Side-chain swaps in a nanobody directed at a Bacteroidales site-specific integrase

Target sequence, possibly a single domain of the integrase: MATFRFELDHKPTRNKTYNLYLMVTAAGKRIKKKTGIQLKRIDDFNPQCKGNNWIRANVPDAKVLDEQLCLMLAQANDAYQELASDGDVSFC

Starting nanobody (VHH, 116 residues): QVQLVESGGGLVQPRGSLRLSCAASGFTSDPAPMSWYRQAPGKEREMVSTILIAFGGTNYSDSVKGRFTISRDNAKNTVYLHMNSLKPEDTAVYYCNAYSGGYNPWGQGTQVTVSS

Structure prediction before any mutation:
């Protein structure tokens, strides 16, 4: 069974931003995928959110970012579903 | 800094087609998710289509599935929205949006009007 989690890299880029990754974990292995989203502050990301509220509301257009992350999870789950014969996964 | 310029809107008959373009400049070297939104008079802005980088996926609102296609040309730093089988309810200002380096710019919008 694969699990998916967003994770913010706390090592800043050259532009003083932080990369947001999608982490895929299956059978004890981890795969790290760029989302293409870079946040200005570590505190802009809420890793312990319930539902699809990963981006703190004070970030401009946070709802747009959350929607993109939600779509990315759906696509990741579909990709892994084609590889898994009997997996059943909830996502947005 | 990042700038987005939409083009390709216009007046078109029902069942007609249009191609919208969103030219981006000032983006970082990394590709970013990009979306088309639209806003009709008196309505909230709604997502139309999104193109992501992870898993190479595209997404569409239910109202445009099967009629609209989003694509990206990274060499030109441009995203397209191919709109087919247009309906009067597609009439709106269409905006592109991207997130780059902590900025979430919107373009100025391009008007699409579908009427006979």
């Amino acid at each position: 069974m694969a699990t998916f989690r967003f994770e913010l890299d706390h090592k800043p880029t050259r532009n003083k931003t932080y990369n947001l990754y999608l982490m895929v974990t299956a059978a004890g292995k981890r795969i790290k995928k760029k989302t293409g989203i870079q946040l200005k502050r570590i505190d802009d990301f809420n890793p312990q959110c319930k539902g699809n509220n990963w981006i703190r509301a004070n970030v401009p257009d946070a709802k747009v970012l959350d929607e993109q992350l939600c779509l990315m999870l759906a696509q990741a789950n579909d990709a892994y579903q084609e590889l898994a014969s009997d997996g059943d996964v909830s996502f947005c | 800094q990042v700038q987005l310029v939409e083009s390709g809107g216009g007046l078109v008959q029902p069942r007609g087609s249009l191609r919208l373009s969103c030219a981006a400049s000032g983006f970082t070297s990394d590709p970013a998710p990009m979306s088309w939104y639209r806003q009709a008079p008196g309505k909230e802005r709604e997502m139309v289509s999104t193109i992501l980088i992870a898993f190479g996926g595209t997404n569409y609102s239910d109202s445009v599935k099967g009629r609209f296609t989003i694509s990206r040309d990274n060499a030109k730093n441009t995203v397209y929205l191919h709109m087919n089988s247009l309906k009067p309810e597609d009439t709106a200002v269409y905006y592109c949006n991207a997130y780059s380096g902590g900025y979430n710019p919107w373009g100025q919008g391009t008007q699409v009007t579908v009427s006979s």

Numbering runs sequentially along each chain and follows no antibody scheme. The site on the target comprised a helical stretch from Val64 to Ala76, strand residues Leu22, Lys33 and Lys34, and loops that included Thr35 to Lys40 and Asp61. All three CDRs of the starting binder touched it, as did framework residues Tyr37, Met47 and Trp106. Every structure and outcome here was computed, and none was confirmed by experiment. Each round made two swaps in the incumbent, the best binder up to that point.

Round 1. With glutamine in place of Phe55 and threonine in place of Gly57, both in CDR2, predicted binding was reduced. Phe55 had rested against target Leu22, Lys33, Ala76 and Ala79, while Gly57 only grazed target Gln75. The variant could not be placed reliably. A polar amide plausibly suited that largely nonpolar patch poorly, though the threonine may have contributed.

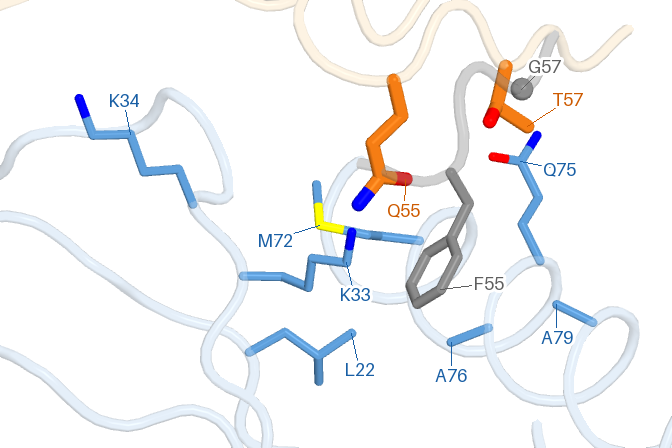
Glutamine in place of Phe55 and threonine in place of Gly57, overlaid on the earlier pose near target Leu22, Lys33 and Gln75, with old side chains gray, new ones orange and target residues blue. Dashes in these pictures mark polar contacts in a single prediction; the text goes by what most predictions agree on, which may be fewer bonds.

Round 2. Alanine in place of Pro33 (CDR1) and tyrosine in place of Thr50 (CDR2) reduced predicted binding. Pro33 had contacted target Gly36, Ile37 and Gln68, and Thr50 had met target Leu71. No dependable pose emerged. Alanine may have given up packing, or the much larger tyrosine may have crowded the helix.

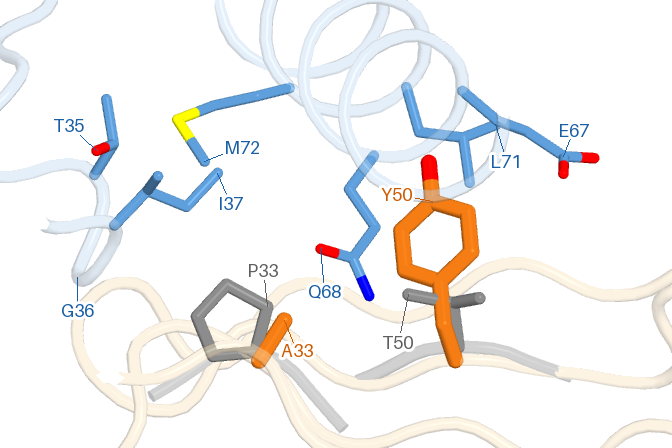
Alanine in place of Pro33 and tyrosine in place of Thr50, overlaid on the earlier pose near target Ile37, Gln68 and Leu71.

Round 3. Histidine in place of Asp30 (CDR1), with threonine in place of Gly57, lowered predicted binding. Asp30 had only brushed target Lys34 and Gln38, and the variant's position was uncertain, so contacts explained little. Thr57 had now appeared in two reductions, suggesting that the loop might need glycine's flexibility, although losing a negative charge near a lysine was another possible cause.

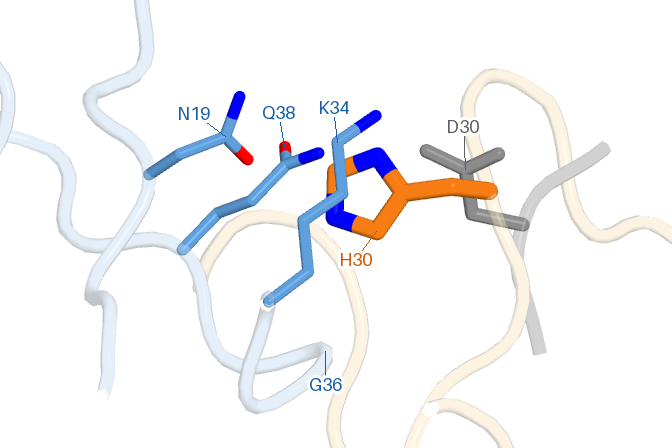
Histidine in place of Asp30, near target Lys34 and Gln38.

Round 4. For leucine in place of Phe55 and arginine in place of Tyr103 (CDR3), predicted binding fell. No trustworthy complex was obtained. Leucine kept position 55 hydrophobic but may have covered less of the patch around target Leu22 and Ala76. Arginine put a positive charge where Tyr103 had skimmed target Lys40, so repulsion was also possible.

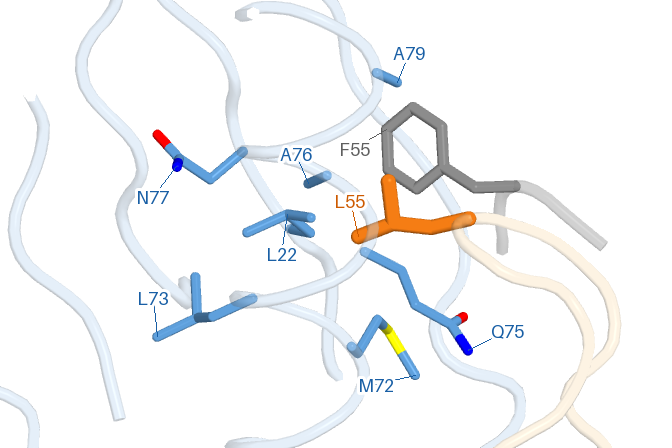
Leucine in place of Phe55, overlaid on the earlier pose near target Leu22, Ala76 and Ala79.

Round 5. Phenylalanine in place of both Pro31 and Ala32 in CDR1 reduced predicted binding. Each original residue had made marginal contact with target Gly36, and the variant had no well-defined pose. Two adjacent rings may have been too bulky there, or the loop may have changed shape without its proline.

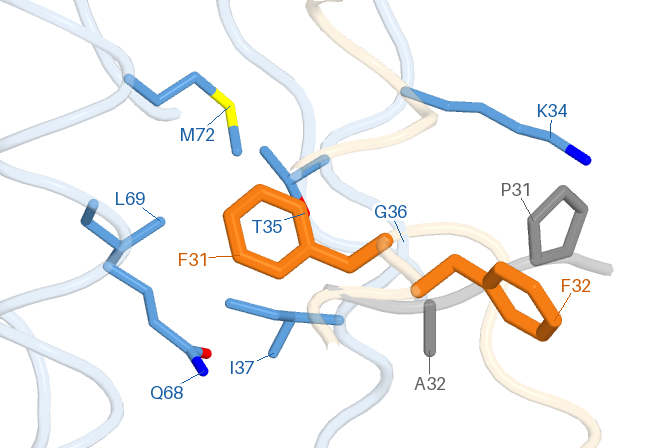
Phenylalanine in place of Pro31 and Ala32, overlaid on the earlier pose near target Thr35, Gly36 and Ile37.

Round 6. Glutamate in place of Asp30 and serine in place of Tyr103 left predicted binding essentially unchanged. The longer acid reached target Lys34 and formed a salt bridge, while serine lost the tyrosine's faint contact with target Lys40. Exposed salt bridges often add little because water competes for both charges, which may have applied here. The starting design remained the incumbent.

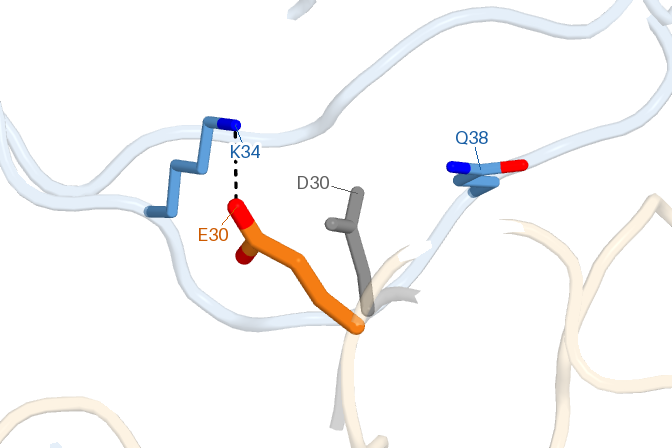
Glutamate in place of Asp30, beside target Lys34 and Gln38.

Round 7. With threonine in place of Asn59 (CDR2) and phenylalanine in place of Tyr99 (CDR3), predicted binding held about level. Thr59 met target Leu71 as asparagine had. Phe99 lost the hydrogen bond to the backbone of target Gln38 but packed against that residue, and still against target Ile37, Leu39 and Leu65. The ring therefore seemed to matter more than its hydroxyl. Binder Ala54 and Thr58 lost their contacts, and neither swap was kept.

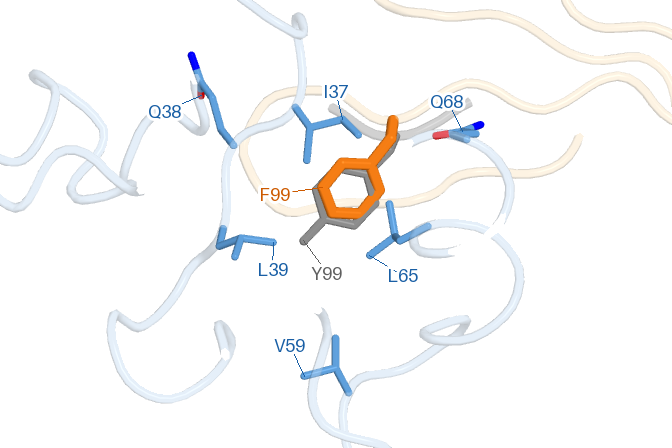
Phenylalanine in place of Tyr99, among target Ile37, Gln38, Leu39 and Leu65.

Round 8. Arginine in place of Thr28 (CDR1) and tyrosine in place of Phe55 gave reduced predicted binding. Thr28 had scarcely reached target Asn15, and the variant could not be positioned with confidence. Even an added hydroxyl may have been unwelcome in the nonpolar patch around binder position 55, although an effect of the arginine could not be excluded.

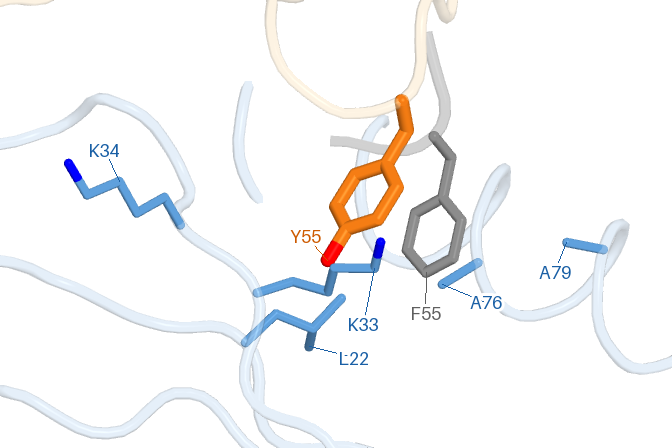
Tyrosine in place of Phe55, overlaid on the earlier pose near target Leu22, Lys33 and Ala76.

Round 9. Phenylalanine in place of both Leu52 and Ala54 in CDR2 made little difference to predicted binding. Phe52 kept target Leu71 and Met72 and added Gln75. Phe54 extended from target Met72 to Lys33, Lys34 and Thr35, and binder Asn97 gained a hydrogen bond to target Gln68. However, binder Phe55 lost target Leu22 and Lys33, and binder Thr50 lost target Leu71. The new rings apparently displaced about as much as they added, and the incumbent stood.

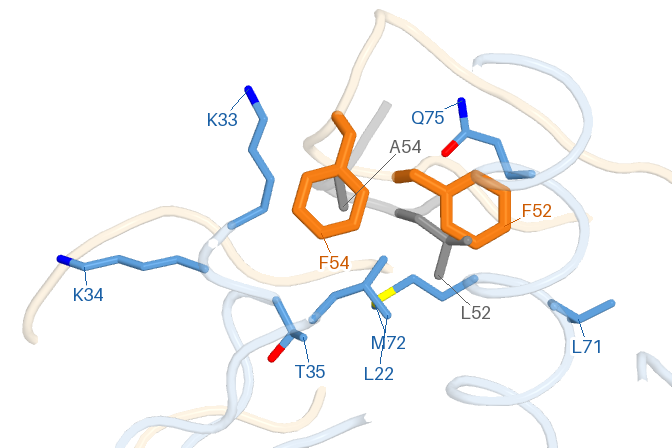
Phenylalanine in place of Leu52 and Ala54, near target Lys33, Thr35, Leu71 and Met72.

Round 10. With phenylalanine in place of Pro33 and serine in place of Ala54, predicted binding was greatly improved. Whereas proline had touched target Gly36, Ile37 and Gln68, Phe33 lay along the helix on Val64, Leu65 and Gln68. Ser54 left target Met72 and only skirted Thr35 and Gly36. Binder Thr50 gained a hydrogen bond to target Gln68 and binder Ala32 settled on target Gly36, while binder Thr50, Leu52 and Ile53 each shed a contact. Covering the helix's hydrophobic side chains was a plausible source of the gain, but neither swap was tested alone. This variant became the incumbent.

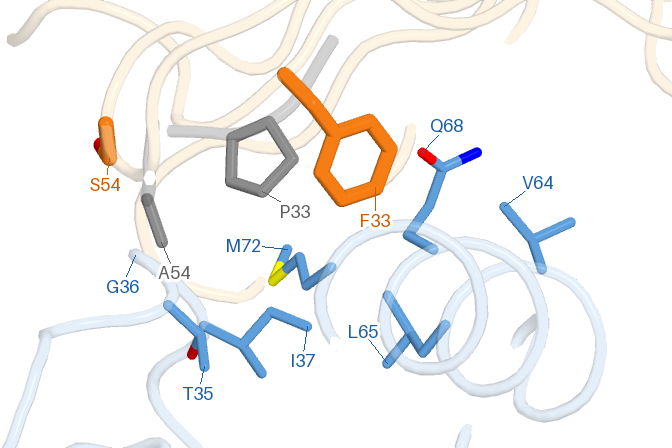
Phenylalanine in place of Pro33 and serine in place of Ala54, near target Gly36, Val64, Leu65 and Gln68.

Round 11. Arginine in place of Ser54 and asparagine in place of Phe55 reduced predicted binding. The binder adopted a different pose, with Arg54 hydrogen bonding to target Gly51, Asn52 and Asn53, and both new residues touching target Glu67. These contacts apparently did not make up for the old arrangement, in which Phe55 had packed against target Leu22, Lys33 and Met72.

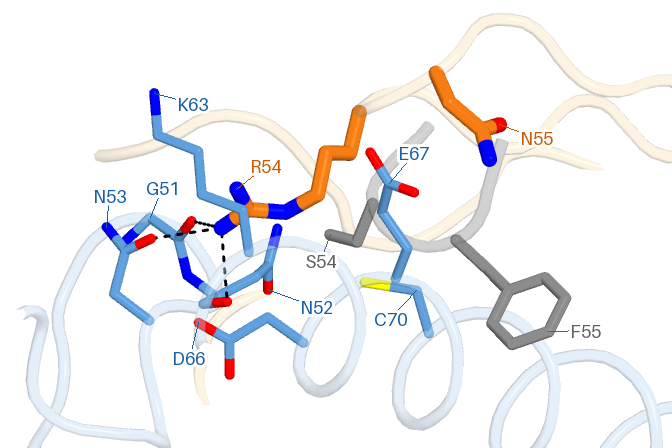
Arginine in place of Ser54 and asparagine in place of Phe55, near target Asn52, Asn53 and Glu67, with the old binder overlaid on the new pose.

Round 12. Serine in place of Ala32 and tyrosine in place of Asn104 (CDR3) lowered predicted binding. Ser32 added a hydrogen bond to the backbone of target Gly36. Asn104 had been in loose contact with target Asp61, Val64 and Leu65; Tyr104 packed on Pro60, Asp61 and Leu65 and hydrogen bonded to the backbone of the first two. Meanwhile binder Phe33 lost target Val64 and Leu65, so the new polar contacts may have come at the cost of hydrophobic packing.

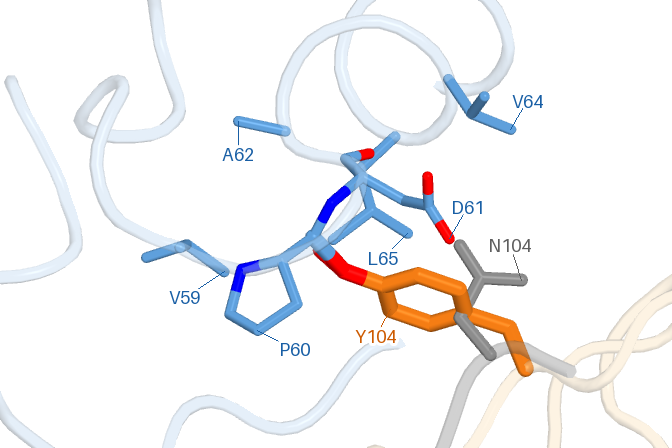
Tyrosine in place of Asn104, near target Pro60, Asp61 and Leu65.

Round 13. For leucine in place of Gly57 and glutamine in place of Asn104, predicted binding declined. Leu57 packed on target Gln75, and Gln104 on target Asp61 and Leu65. CDR2 gained contacts through Leu52 and Ser54, but the backbone hydrogen bonds from binder Phe55 to target Lys33 and from binder Gly56 to target Gln75 disappeared. As with threonine, a side chain at position 57 may have disturbed the loop.

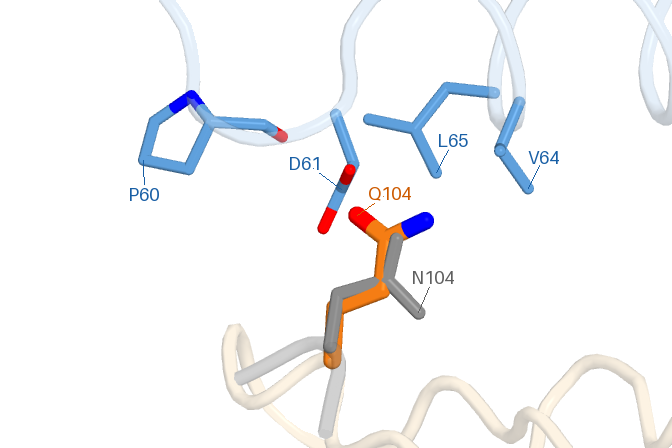
Glutamine in place of Asn104, near target Asp61, Val64 and Leu65.

Round 14. Phenylalanine in place of both Leu52 and Asn104 improved predicted binding. Phe52 covered target Leu71 as well as the Met72 that leucine had touched, and Phe104 packed on target Asp61, Val64 and Leu65. Binder Phe33 gave up target Val64 but kept Leu65, and binder Ala32, Phe55 and Tyr99 each gained a contact. Rings without polar groups seemed to suit these hydrophobic parts of the helix, with Phe52 perhaps helped by a smaller neighbor at position 54 than in round 9. Both swaps entered the incumbent, their separate contributions unknown.

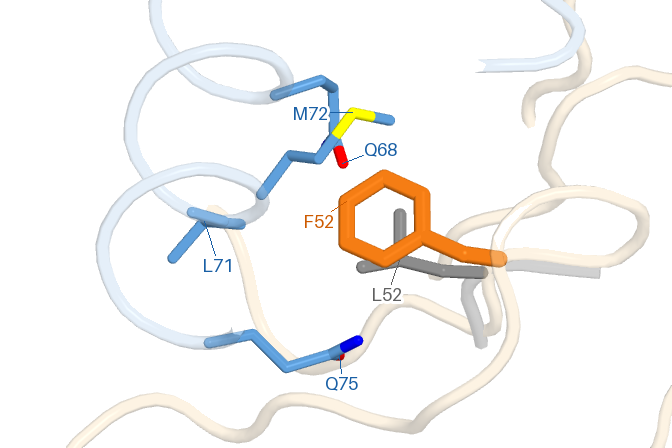
Phenylalanine in place of Leu52, near target Leu71 and Met72.

Round 15. With alanine in place of Phe52 and glutamate in place of Tyr99, predicted binding was sharply reduced. No credible pose remained. Alanine probably left target Leu71 and Met72 uncovered, while glutamate brought a charge to where a ring had lain against target Ile37, Gln38 and Leu65. Either could have caused the loss.

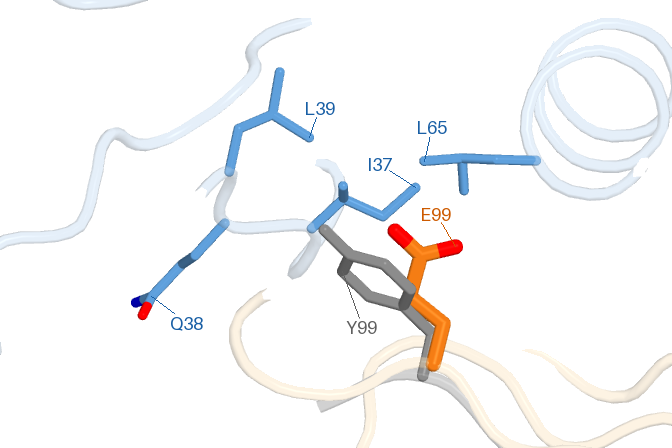
Glutamate in place of Tyr99, overlaid on the earlier pose near target Ile37, Gln38 and Leu65.

Round 16. Leucine in place of Phe33 and serine in place of Phe55 greatly reduced predicted binding. The binder moved to another pose. Leu33 touched target Cys70 and Leu71 instead of Ile37, Leu65 and Gln68, and Ser55 traded packing on target Leu22, Lys33, Thr35 and Met72 for a hydrogen bond to Glu67. One or both rings had presumably anchored the earlier pose.

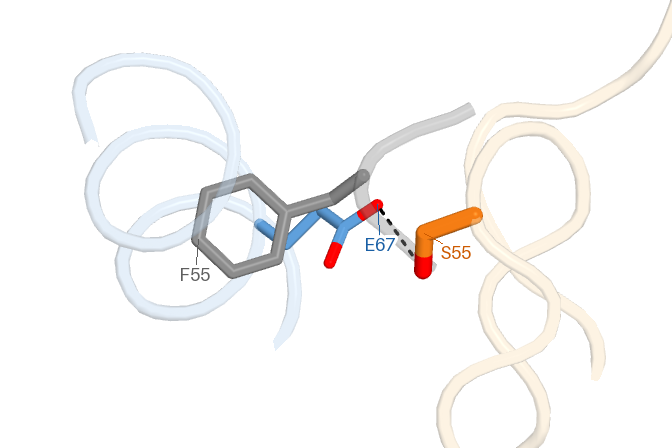
Serine in place of Phe55, near target Glu67, with the old binder overlaid on the new pose.

The best design overall came from round 14 and differed from the start by Phe33, Phe52, Ser54 and Phe104. Its predicted binding was greatly improved over the start, and its interface was modelled with confidence.

Final sequence: QVQLVESGGGLVQPRGSLRLSCAASGFTSDPAFMSWYRQAPGKEREMVSTIFISFGGTNYSDSVKGRFTISRDNAKNTVYLHMNSLKPEDTAVYYCNAYSGGYFPWGQGTQVTVSS

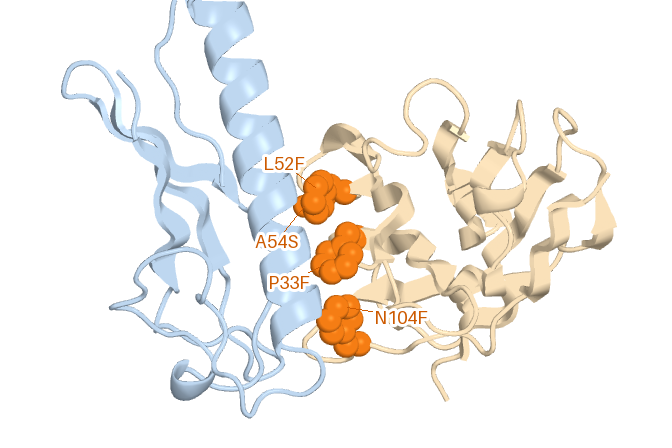
The whole final complex, with the target pale blue, the binder pale orange and side chains that differ from the start as orange spheres.

Overall, the predictions favored aromatic rings on the target's hydrophobic patches. Binder Phe33, Tyr99 and Phe104 surrounded target Leu65 and between them covered Ile37 and Val64; phenylalanine also appeared tolerable at position 99. Binder Phe52 covered target Leu71 and Met72, and binder Phe55 spanned target Leu22, Lys33, Thr35 and Met72. Polar contacts complemented this packing: binder Ser35, Tyr37 and Thr50 hydrogen bonded to target Gln68, binder Tyr99 and Gly102 to the backbone of target Gln38, and binder Arg45 and Trp106 engaged target Asp61.

Because swaps always came in pairs, preferences at single positions remained inferences. The predictions favored keeping Phe55 and Gly57, every replacement of which accompanied a reduction, along with small residues at binder positions 32 and 54. They disfavored shrinking the rings at 33 and 52, a charge at 99, a large ring at 50, and added polar contacts that came at the expense of hydrophobic packing.